Q: What chemical problem does this site on a bacterial HTH arsR-type domain-containing protein pose for a binder?

A: Its helices and loops mix polar side chains, positive charges, exposed backbone and small nonpolar patches. A binder has to cover that surface while compensating the polar groups for the water they lose. Every structure and effect here comes from a computer prediction of the interface, with nothing measured in a lab.

Q: The target sequence is: MTDTTSDADLATWAKALAHPARLAILRTLGARGECVCGEVVEVVGLAQSTVSQHLKVLREAGLIQGTADGPRSCYCLDADALTAVSAHLGAFFDGLDSCCADDCC

The starting minibinder, 94 residues long, is: SYLELLRGMLREYRELRRRLRRALRRIRDRRTRRRIREAIRMTNRLIRLLRRMIRRGTDDDPDEIDDLMHALFDHVVEGGAESPQRFVRSLENQ

In silico complex, binder last:
Amino acid sequence: MTDTTSDADLATWAKALAHPARLAILRTLGARGECVCGEVVEVVGLAQSTVSQHLKVLREAGLIQGTADGPRSCYCLDADALTAVSAHLGAFFDGLDSCCADDCC
Amino acid sequence: SYLELLRGMLREYRELRRRLRRALRRIRDRRTRRRIREAIRMTNRLIRLLRRMIRRGTDDDPDEIDDLMHALFDHVVEGGAESPQRFVRSLENQ
């Protein structure tokens, strides 16, 4: 039952988030509160195939669900995955101490 | 298919390049012209990569595409644009 998220998983998520257009896509999906069909291209203001590539990156990282089967593809945030990302990134940073317990540096 | 996605991206970046080149012929401001030329250079790198991936049948690592898309995006955002497409649209509206 333990969540054994690895540094490789964290790196995959971080890489997927490391583009402002992908952050904008995620915010767009989140603002709708449900699956979005066909609208992401219009809201983000990028060309269709470029948006499709960004969606592919997000889907392969597990941050969104859906298929890229044409112009009417629907995409949803994966809420459980986003919760996991938030928790594990938080735990990763919480485990970083800038100084030793007694006399560091 | 992924090949069709790559071909779509190639068309999109060729169109972006054409629009940037057209803007470069019209825009006189020296700083703006430099930014347009740098955007064209980065777009050319993307076009070359996309052509190579299409030729190979798309088994290449997608990280290279992402790196170049990010570099182009960062370049145009430095000047206040939200995206390469919005950058060129702003030039066309001047």

How do they meet?

A: The binder's first helix lies along the target from A47 to K56. Its third helix reaches target K15, the stretch from A18 to R22, and Q53 and H54. Each candidate makes one substitution in the parent sequence, meaning the best design so far, and is compared with it.

Q: What happens with Y to D at position 2, in the binder's first helix?

A: Y2 hydrogen bonds to target Q53 and rests against K56. With aspartate the modelled interface improves, and D2 enters the parent sequence. It makes no consistent contact in this candidate, so the reason is uncertain, though a negative charge may suit the neighbourhood of target K56.

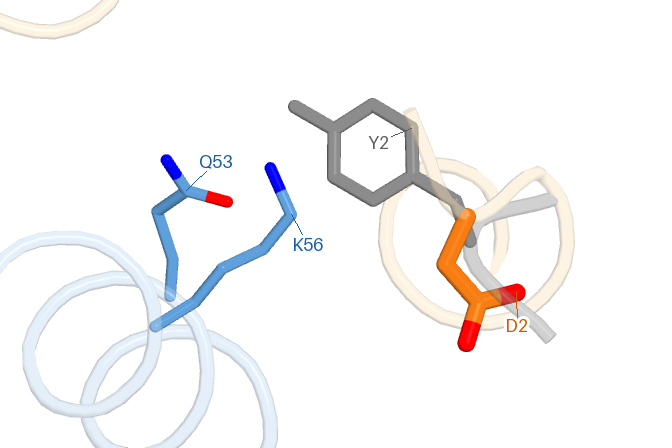
Y to D at binder position 2, with the old side chain gray, the new one orange, and target Q53 and K56 blue. These views use one predicted model apiece and draw its polar contacts as dashes; the description keeps to bonds found in a majority of the models.

Q: And Q to K at position 85, in the fourth helix?

A: Q85 only grazes target G45, L46 and A47. The modelled interface deteriorates sharply, and no reliable binding arrangement is predicted. Such light contacts do not explain so large an effect, although a charge may be costly beside this nonpolar loop.

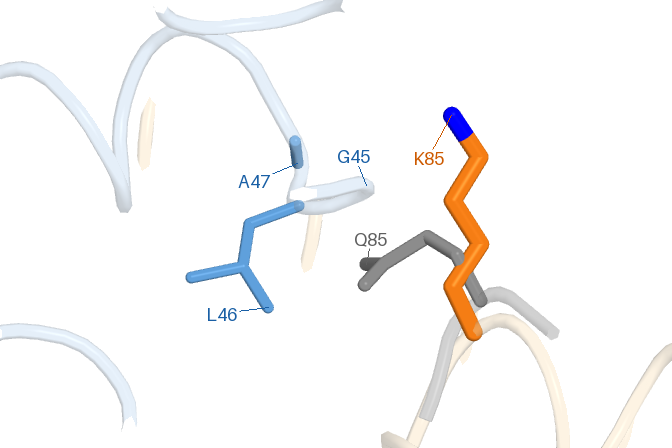
Q to K at binder position 85, with target G45, L46 and A47.

Q: What about E to T at position 12, in the first helix?

A: E12 lies against target A47 and S49, and hydrogen bonds to the backbone of Q48, S49 and T50 and the side chains of S49 and T50. Threonine makes the modelled interface deteriorate severely, leaving the binder's placement uncertain. Those hydrogen bonds are at the start of a target helix, where free backbone NH groups typically welcome a carboxylate. Threonine lacks the charge and probably the reach.

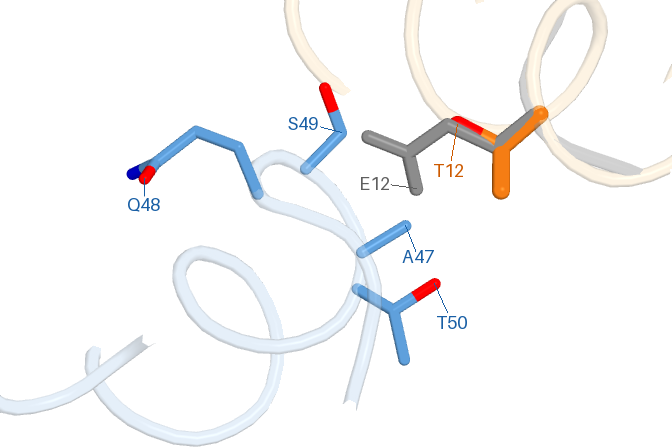
E to T at binder position 12, overlaid on the earlier pose, with target A47 to T50.

Q: How does S to D at position 1 fare?

A: S1, at the binder's tip, has no lasting contact with the target. The modelled interface is essentially unchanged, so the parent sequence keeps serine. Aspartate finds no partner either, which probably explains the indifference.

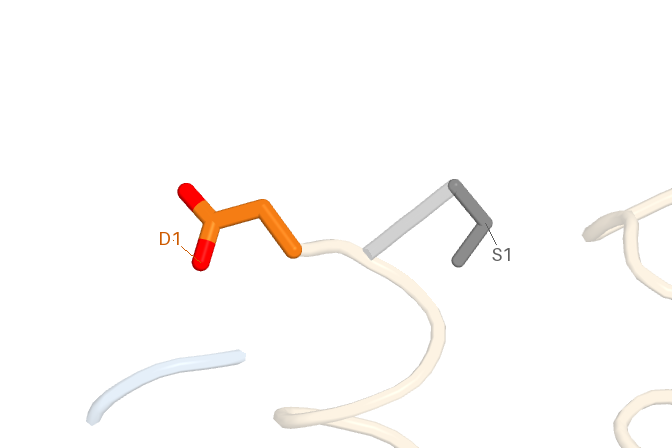
S to D at binder position 1, with the old binder overlaid on the new pose and no target residue close enough to draw.

Q: What does D to M at position 74 do?

A: D74 sits in the third helix without steadily engaging the target. The modelled interface improves, and M74 is carried forward. Methionine settles against target P20, and binder F73 gains contact with target A21, while binder H70 loses its hydrogen bond to the backbone of target A18. The added nonpolar packing appears to outweigh that loss.

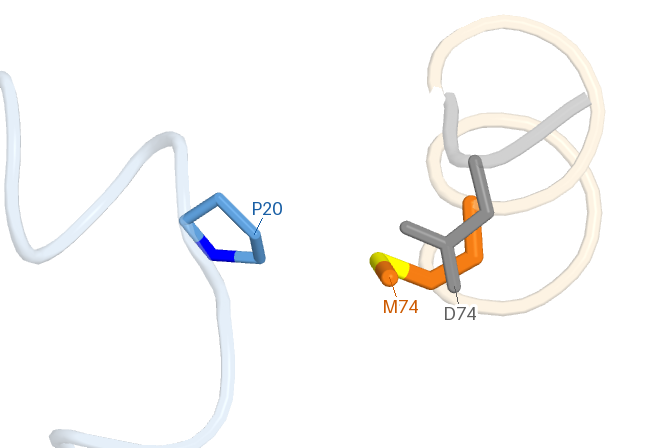
D to M at binder position 74, with target P20.

Q: Back in the first helix, what about L to E at position 5?

A: L5 lies across target S49, S52 and Q53. Here the modelled interface deteriorates greatly. Glutamate still touches S52 and hydrogen bonds to the backbone of Q53, but no longer packs against S49 or Q53. Polar as those residues are, they seem better covered by leucine than by a charged group.

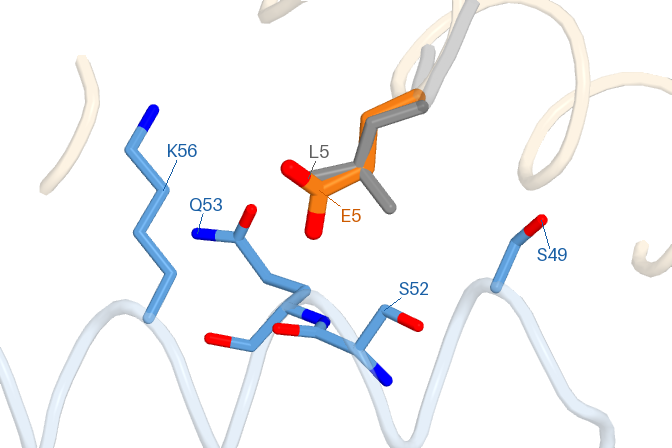
L to E at binder position 5, with target S49, S52, Q53 and K56.

Q: And G to Q at position 8, a turn further along?

A: G8 just brushes target S49. The substitution causes the modelled interface to deteriorate sharply. Glutamine also only brushes S49, while binder E12 loses its hydrogen bonds to the backbone of target Q48 and T50 and to the T50 side chain. Added bulk may nudge that glutamate out of position.

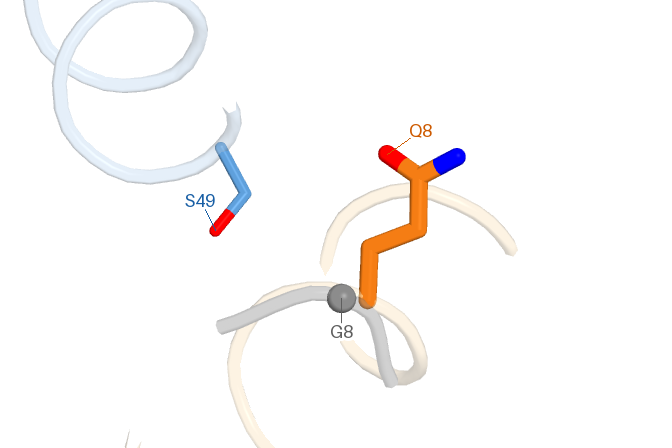
G to Q at binder position 8, with target S49.

Q: What follows from H to L at position 70, in the third helix?

A: H70 rests against target H19. With leucine the modelled interface deteriorates badly, and no dependable complex emerges. A branched hydrocarbon may be a poor substitute for a flat, polar ring beside the target's histidine.

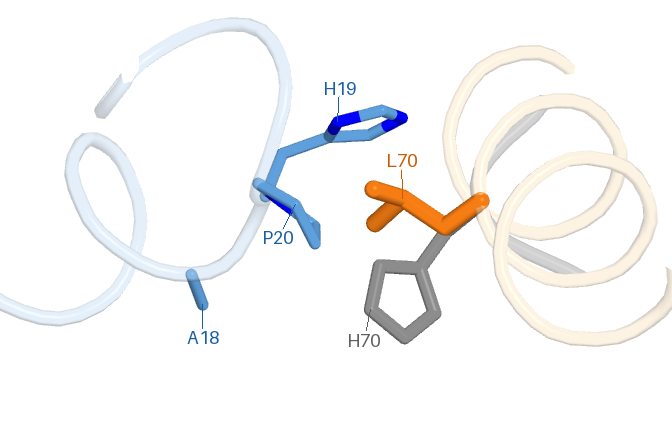
H to L at binder position 70, overlaid on the earlier pose, with target A18, H19 and P20.

Q: How about E to Y at position 12?

A: E12 supplies the hydrogen bonds to target Q48, S49 and T50. The modelled interface deteriorates severely, and the binder cannot be placed with confidence. Tyrosine has length and a hydroxyl, but its neutral ring presumably cannot reproduce the way a carboxylate accepts hydrogen bonds.

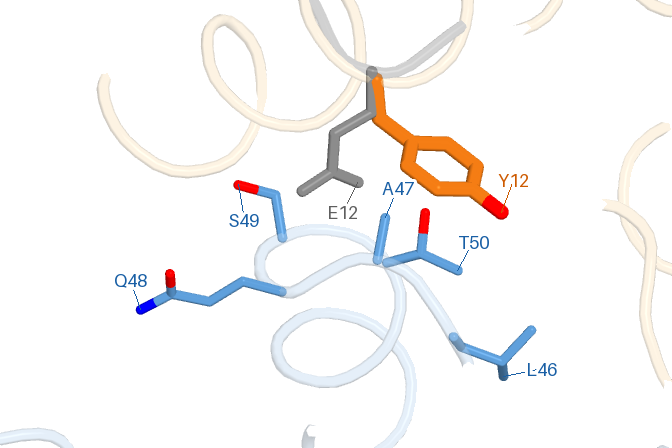
E to Y at binder position 12, overlaid on the earlier pose, with target L46 to T50.

Q: What happens with F to I at position 73?

A: From the third helix, F73 contacts target H19, P20, A21 and L46. Isoleucine makes the modelled interface deteriorate greatly, with no trustworthy arrangement to inspect. The phenyl ring bridges separate stretches of the target chain, a span that the shorter isoleucine probably cannot cover.

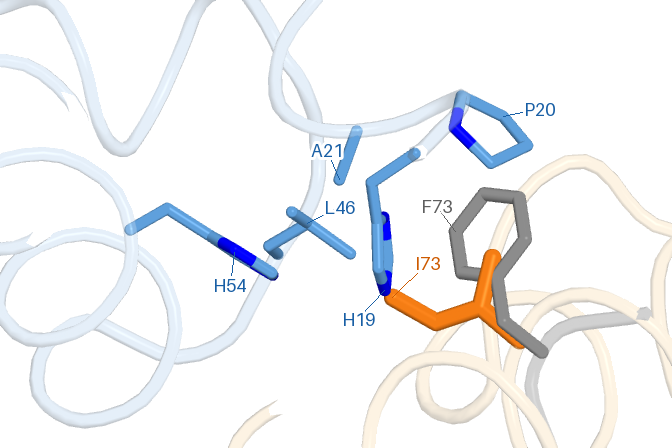
F to I at binder position 73, with target H19, P20, A21, L46 and H54.

Q: And S to L at position 83, in a binder loop?

A: S83 hydrogen bonds to the backbone of target G45. In this candidate the modelled interface deteriorates sharply, and the prediction settles on no convincing complex. Leucine has no hydroxyl, so it probably leaves the loop without its tether.

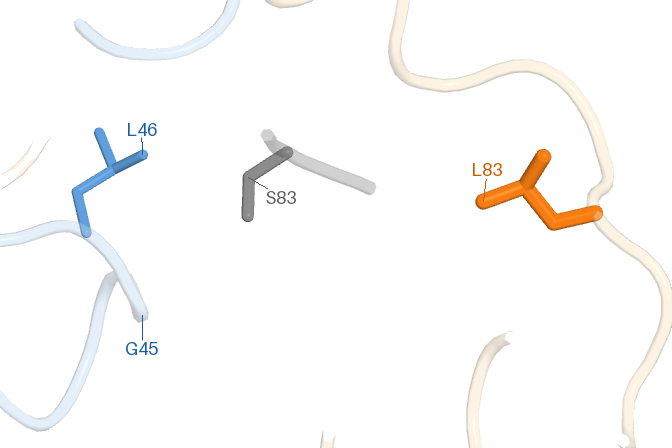
S to L at binder position 83, overlaid on the earlier pose, with target G45 and L46.

Q: What about I to L at position 65, in the third helix?

A: I65 makes no consistent contact with the target. The modelled interface improves, and L65 joins the parent sequence. Leucine lightly touches target Q53, and binder Q85 now packs against target L46. These small changes explain little by themselves, but leucine generally suits helices better than isoleucine and may help this one seat.

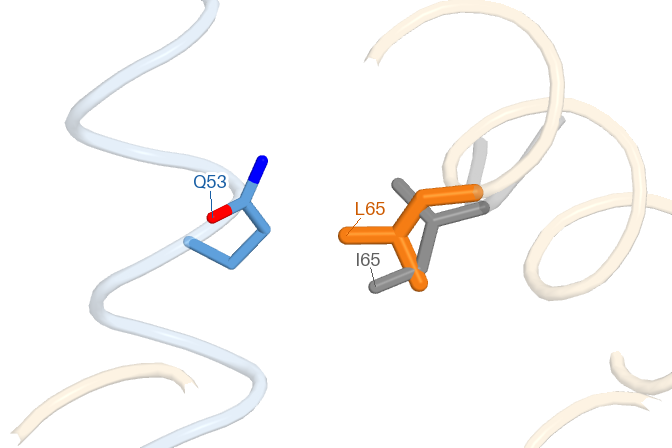
I to L at binder position 65, with target Q53.

Q: How does E to W at position 12 fare?

A: E12 still sits against target A47 and hydrogen bonds along Q48 to T50. With tryptophan the modelled interface deteriorates severely, and the binding geometry is unresolved. As with threonine and tyrosine, the likely cause is the missing carboxylate, whatever the size of its replacement.

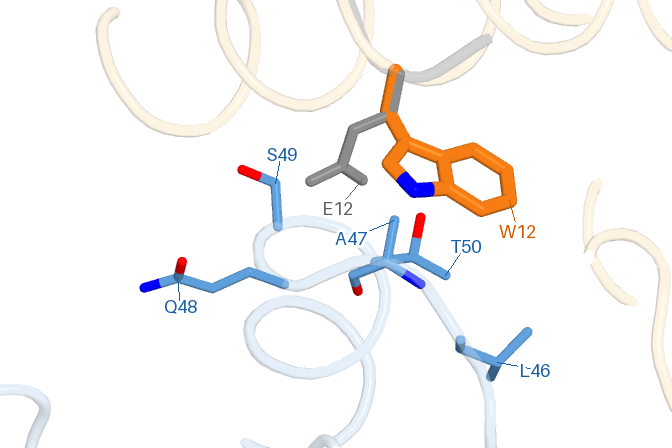
E to W at binder position 12, overlaid on the earlier pose, with target L46 to T50.

Q: What does S to A at position 83 do?

A: It replaces the serine that bonds to the backbone of target G45, and the modelled interface deteriorates greatly. Alanine touches G45 but makes no hydrogen bond. Since it is smaller than serine, this points to the lost hydroxyl more than to crowding.

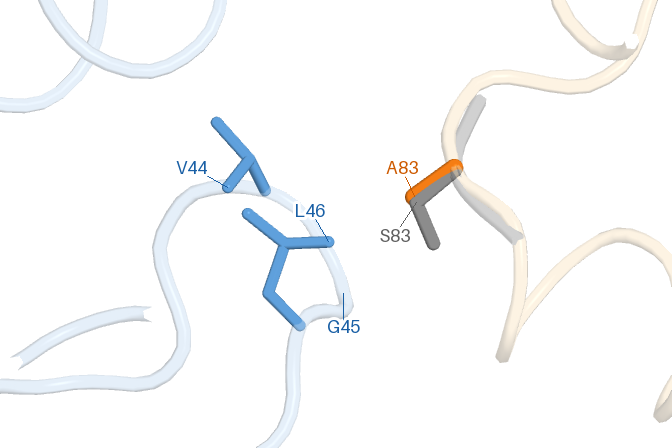
S to A at binder position 83, with target V44, G45 and L46.

Q: And D to S at position 66, in the third helix?

A: D66 forms a salt bridge with target R22. The modelled interface deteriorates sharply, leaving no reliable placement for the binder. Short, neutral serine cannot balance arginine's charge, which suggests that this pairing helps locate the helix.

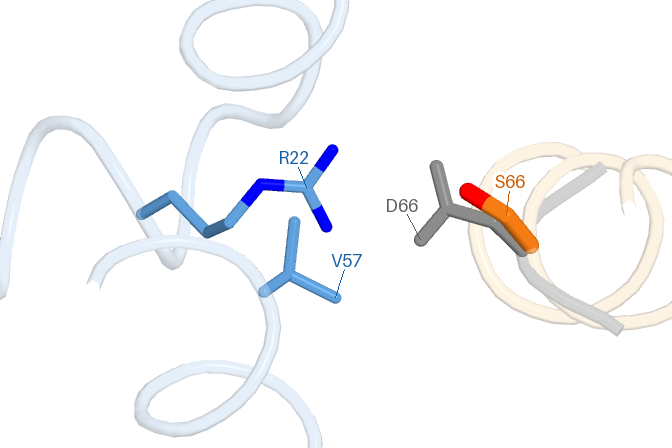
D to S at binder position 66, overlaid on the earlier pose, with target R22 and V57.

Q: What about L to I at position 5?

A: L5 covers target S49, S52 and Q53. The modelled interface holds about level, and leucine stays in the parent sequence. Isoleucine keeps S52 and Q53 but drops S49. Binder D2 comes against target K56, while binder Q85 loses its packing with target L46. A hydrocarbon of the same size seems to serve about equally well.

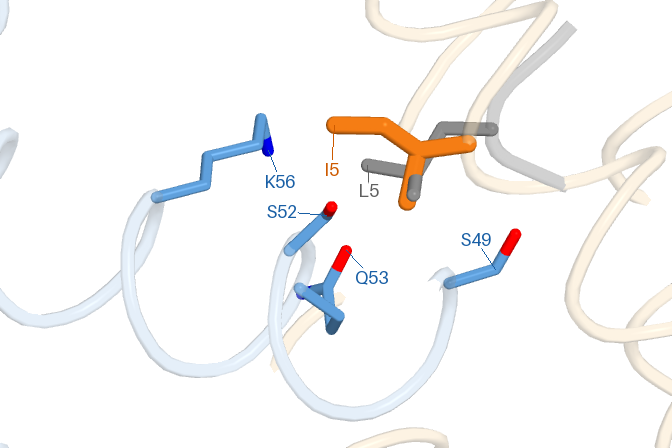
L to I at binder position 5, with target S49, S52, Q53 and K56.

Q: And L to Y at position 5?

A: Starting from the same leucine on target S49, S52 and Q53, the modelled interface deteriorates badly. Tyrosine hydrogen bonds to Q53 and leans on target K56, giving up the original packing. As with glutamate, a new hydrogen bond apparently cannot make up for a compact nonpolar fit.

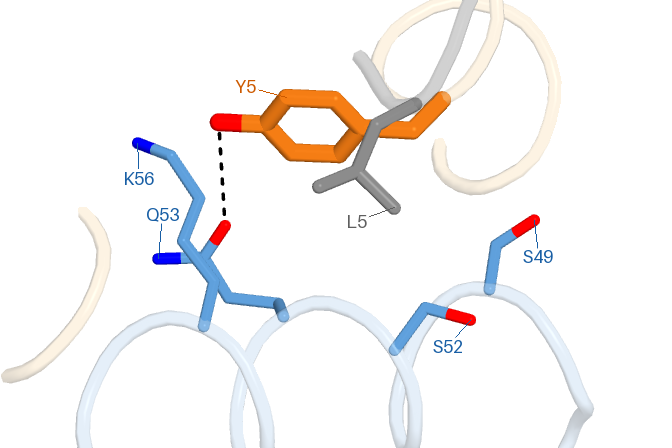
L to Y at binder position 5, with target S49, S52, Q53 and K56.

Q: What happens with H to V at position 70?

A: H70 lies against target H19. The modelled interface deteriorates, though less than it does with leucine. Valine retains the H19 contact, so histidine probably contributes something through its shape or polarity. The contacts do not reveal why valine is better tolerated than leucine.

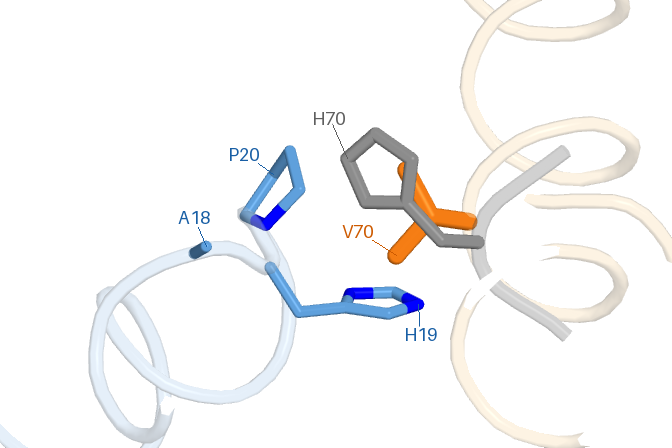
H to V at binder position 70, with target A18, H19 and P20.

Q: How about S to W at position 83?

A: S83 provides the hydrogen bond to the backbone of target G45. With tryptophan the modelled interface deteriorates, but less than with alanine or leucine. The ring spreads over target A21, A24, V44 and L46. Binder D59 gains a salt bridge with target K56, and binder F73 loses contact with target L46. The new packing may partly repay the missing hydrogen bond.

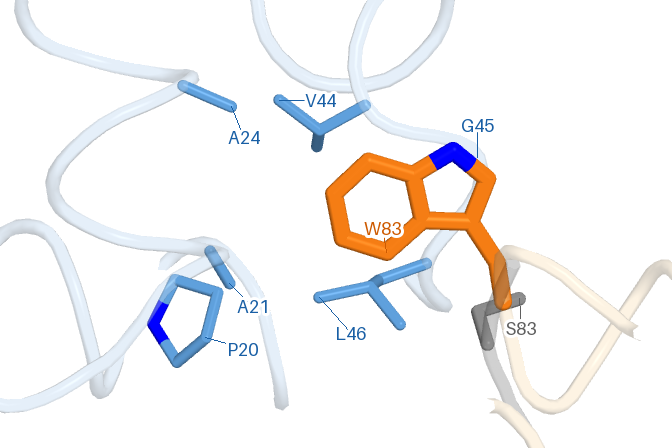
S to W at binder position 83, with target P20, A21, A24, V44, G45 and L46.

Q: Which design comes out best overall?

A: The one combining Y to D at position 2, D to M at position 74 and I to L at position 65: SDLELLRGMLREYRELRRRLRRALRRIRDRRTRRRIREAIRMTNRLIRLLRRMIRRGTDDDPDELDDLMHALFMHVVEGGAESPQRFVRSLENQ

Its modelled interface improves greatly over the start and is predicted with confidence. In this complex binder D2 forms a salt bridge with target K56, although that pairing does not appear in every prediction containing D2.

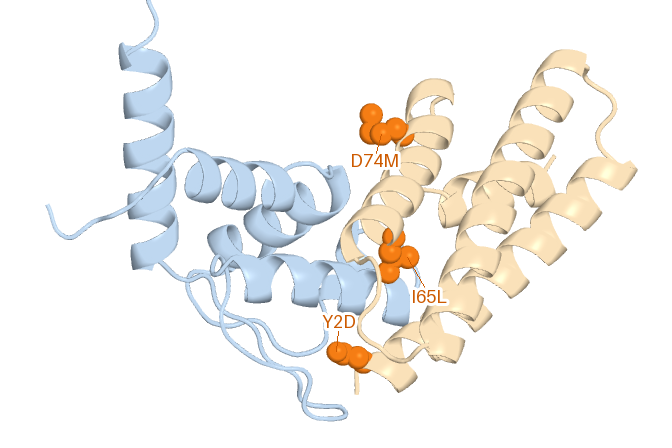
The whole final complex, with the target pale blue, the binder pale orange and side chains that differ from the start as orange spheres.

Q: So what does this target want from a binder?

A: The predictions favor precisely placed polar groups: glutamate at binder position 12 for the target helix beginning at Q48, aspartate at 66 for target R22, and serine at 83 for the backbone of target G45.

Around these, they favor leucine or isoleucine at binder position 5, histidine at 70 against target H19, and phenylalanine at 73 with methionine at 74 over the patch around target P20. Aspartate at 2 and leucine at 65 also help, for less certain reasons. Binder M9 and M69 pack against target Q53, and binder D63 pairs with target K15, but no candidate tests them.

The predictions disfavor trading the polar anchors for hydrophobic bulk, placing glutamate or tyrosine at binder position 5, enlarging G8 to glutamine, replacing the rings at 70 and 73 with branched hydrocarbons, and putting lysine at 85.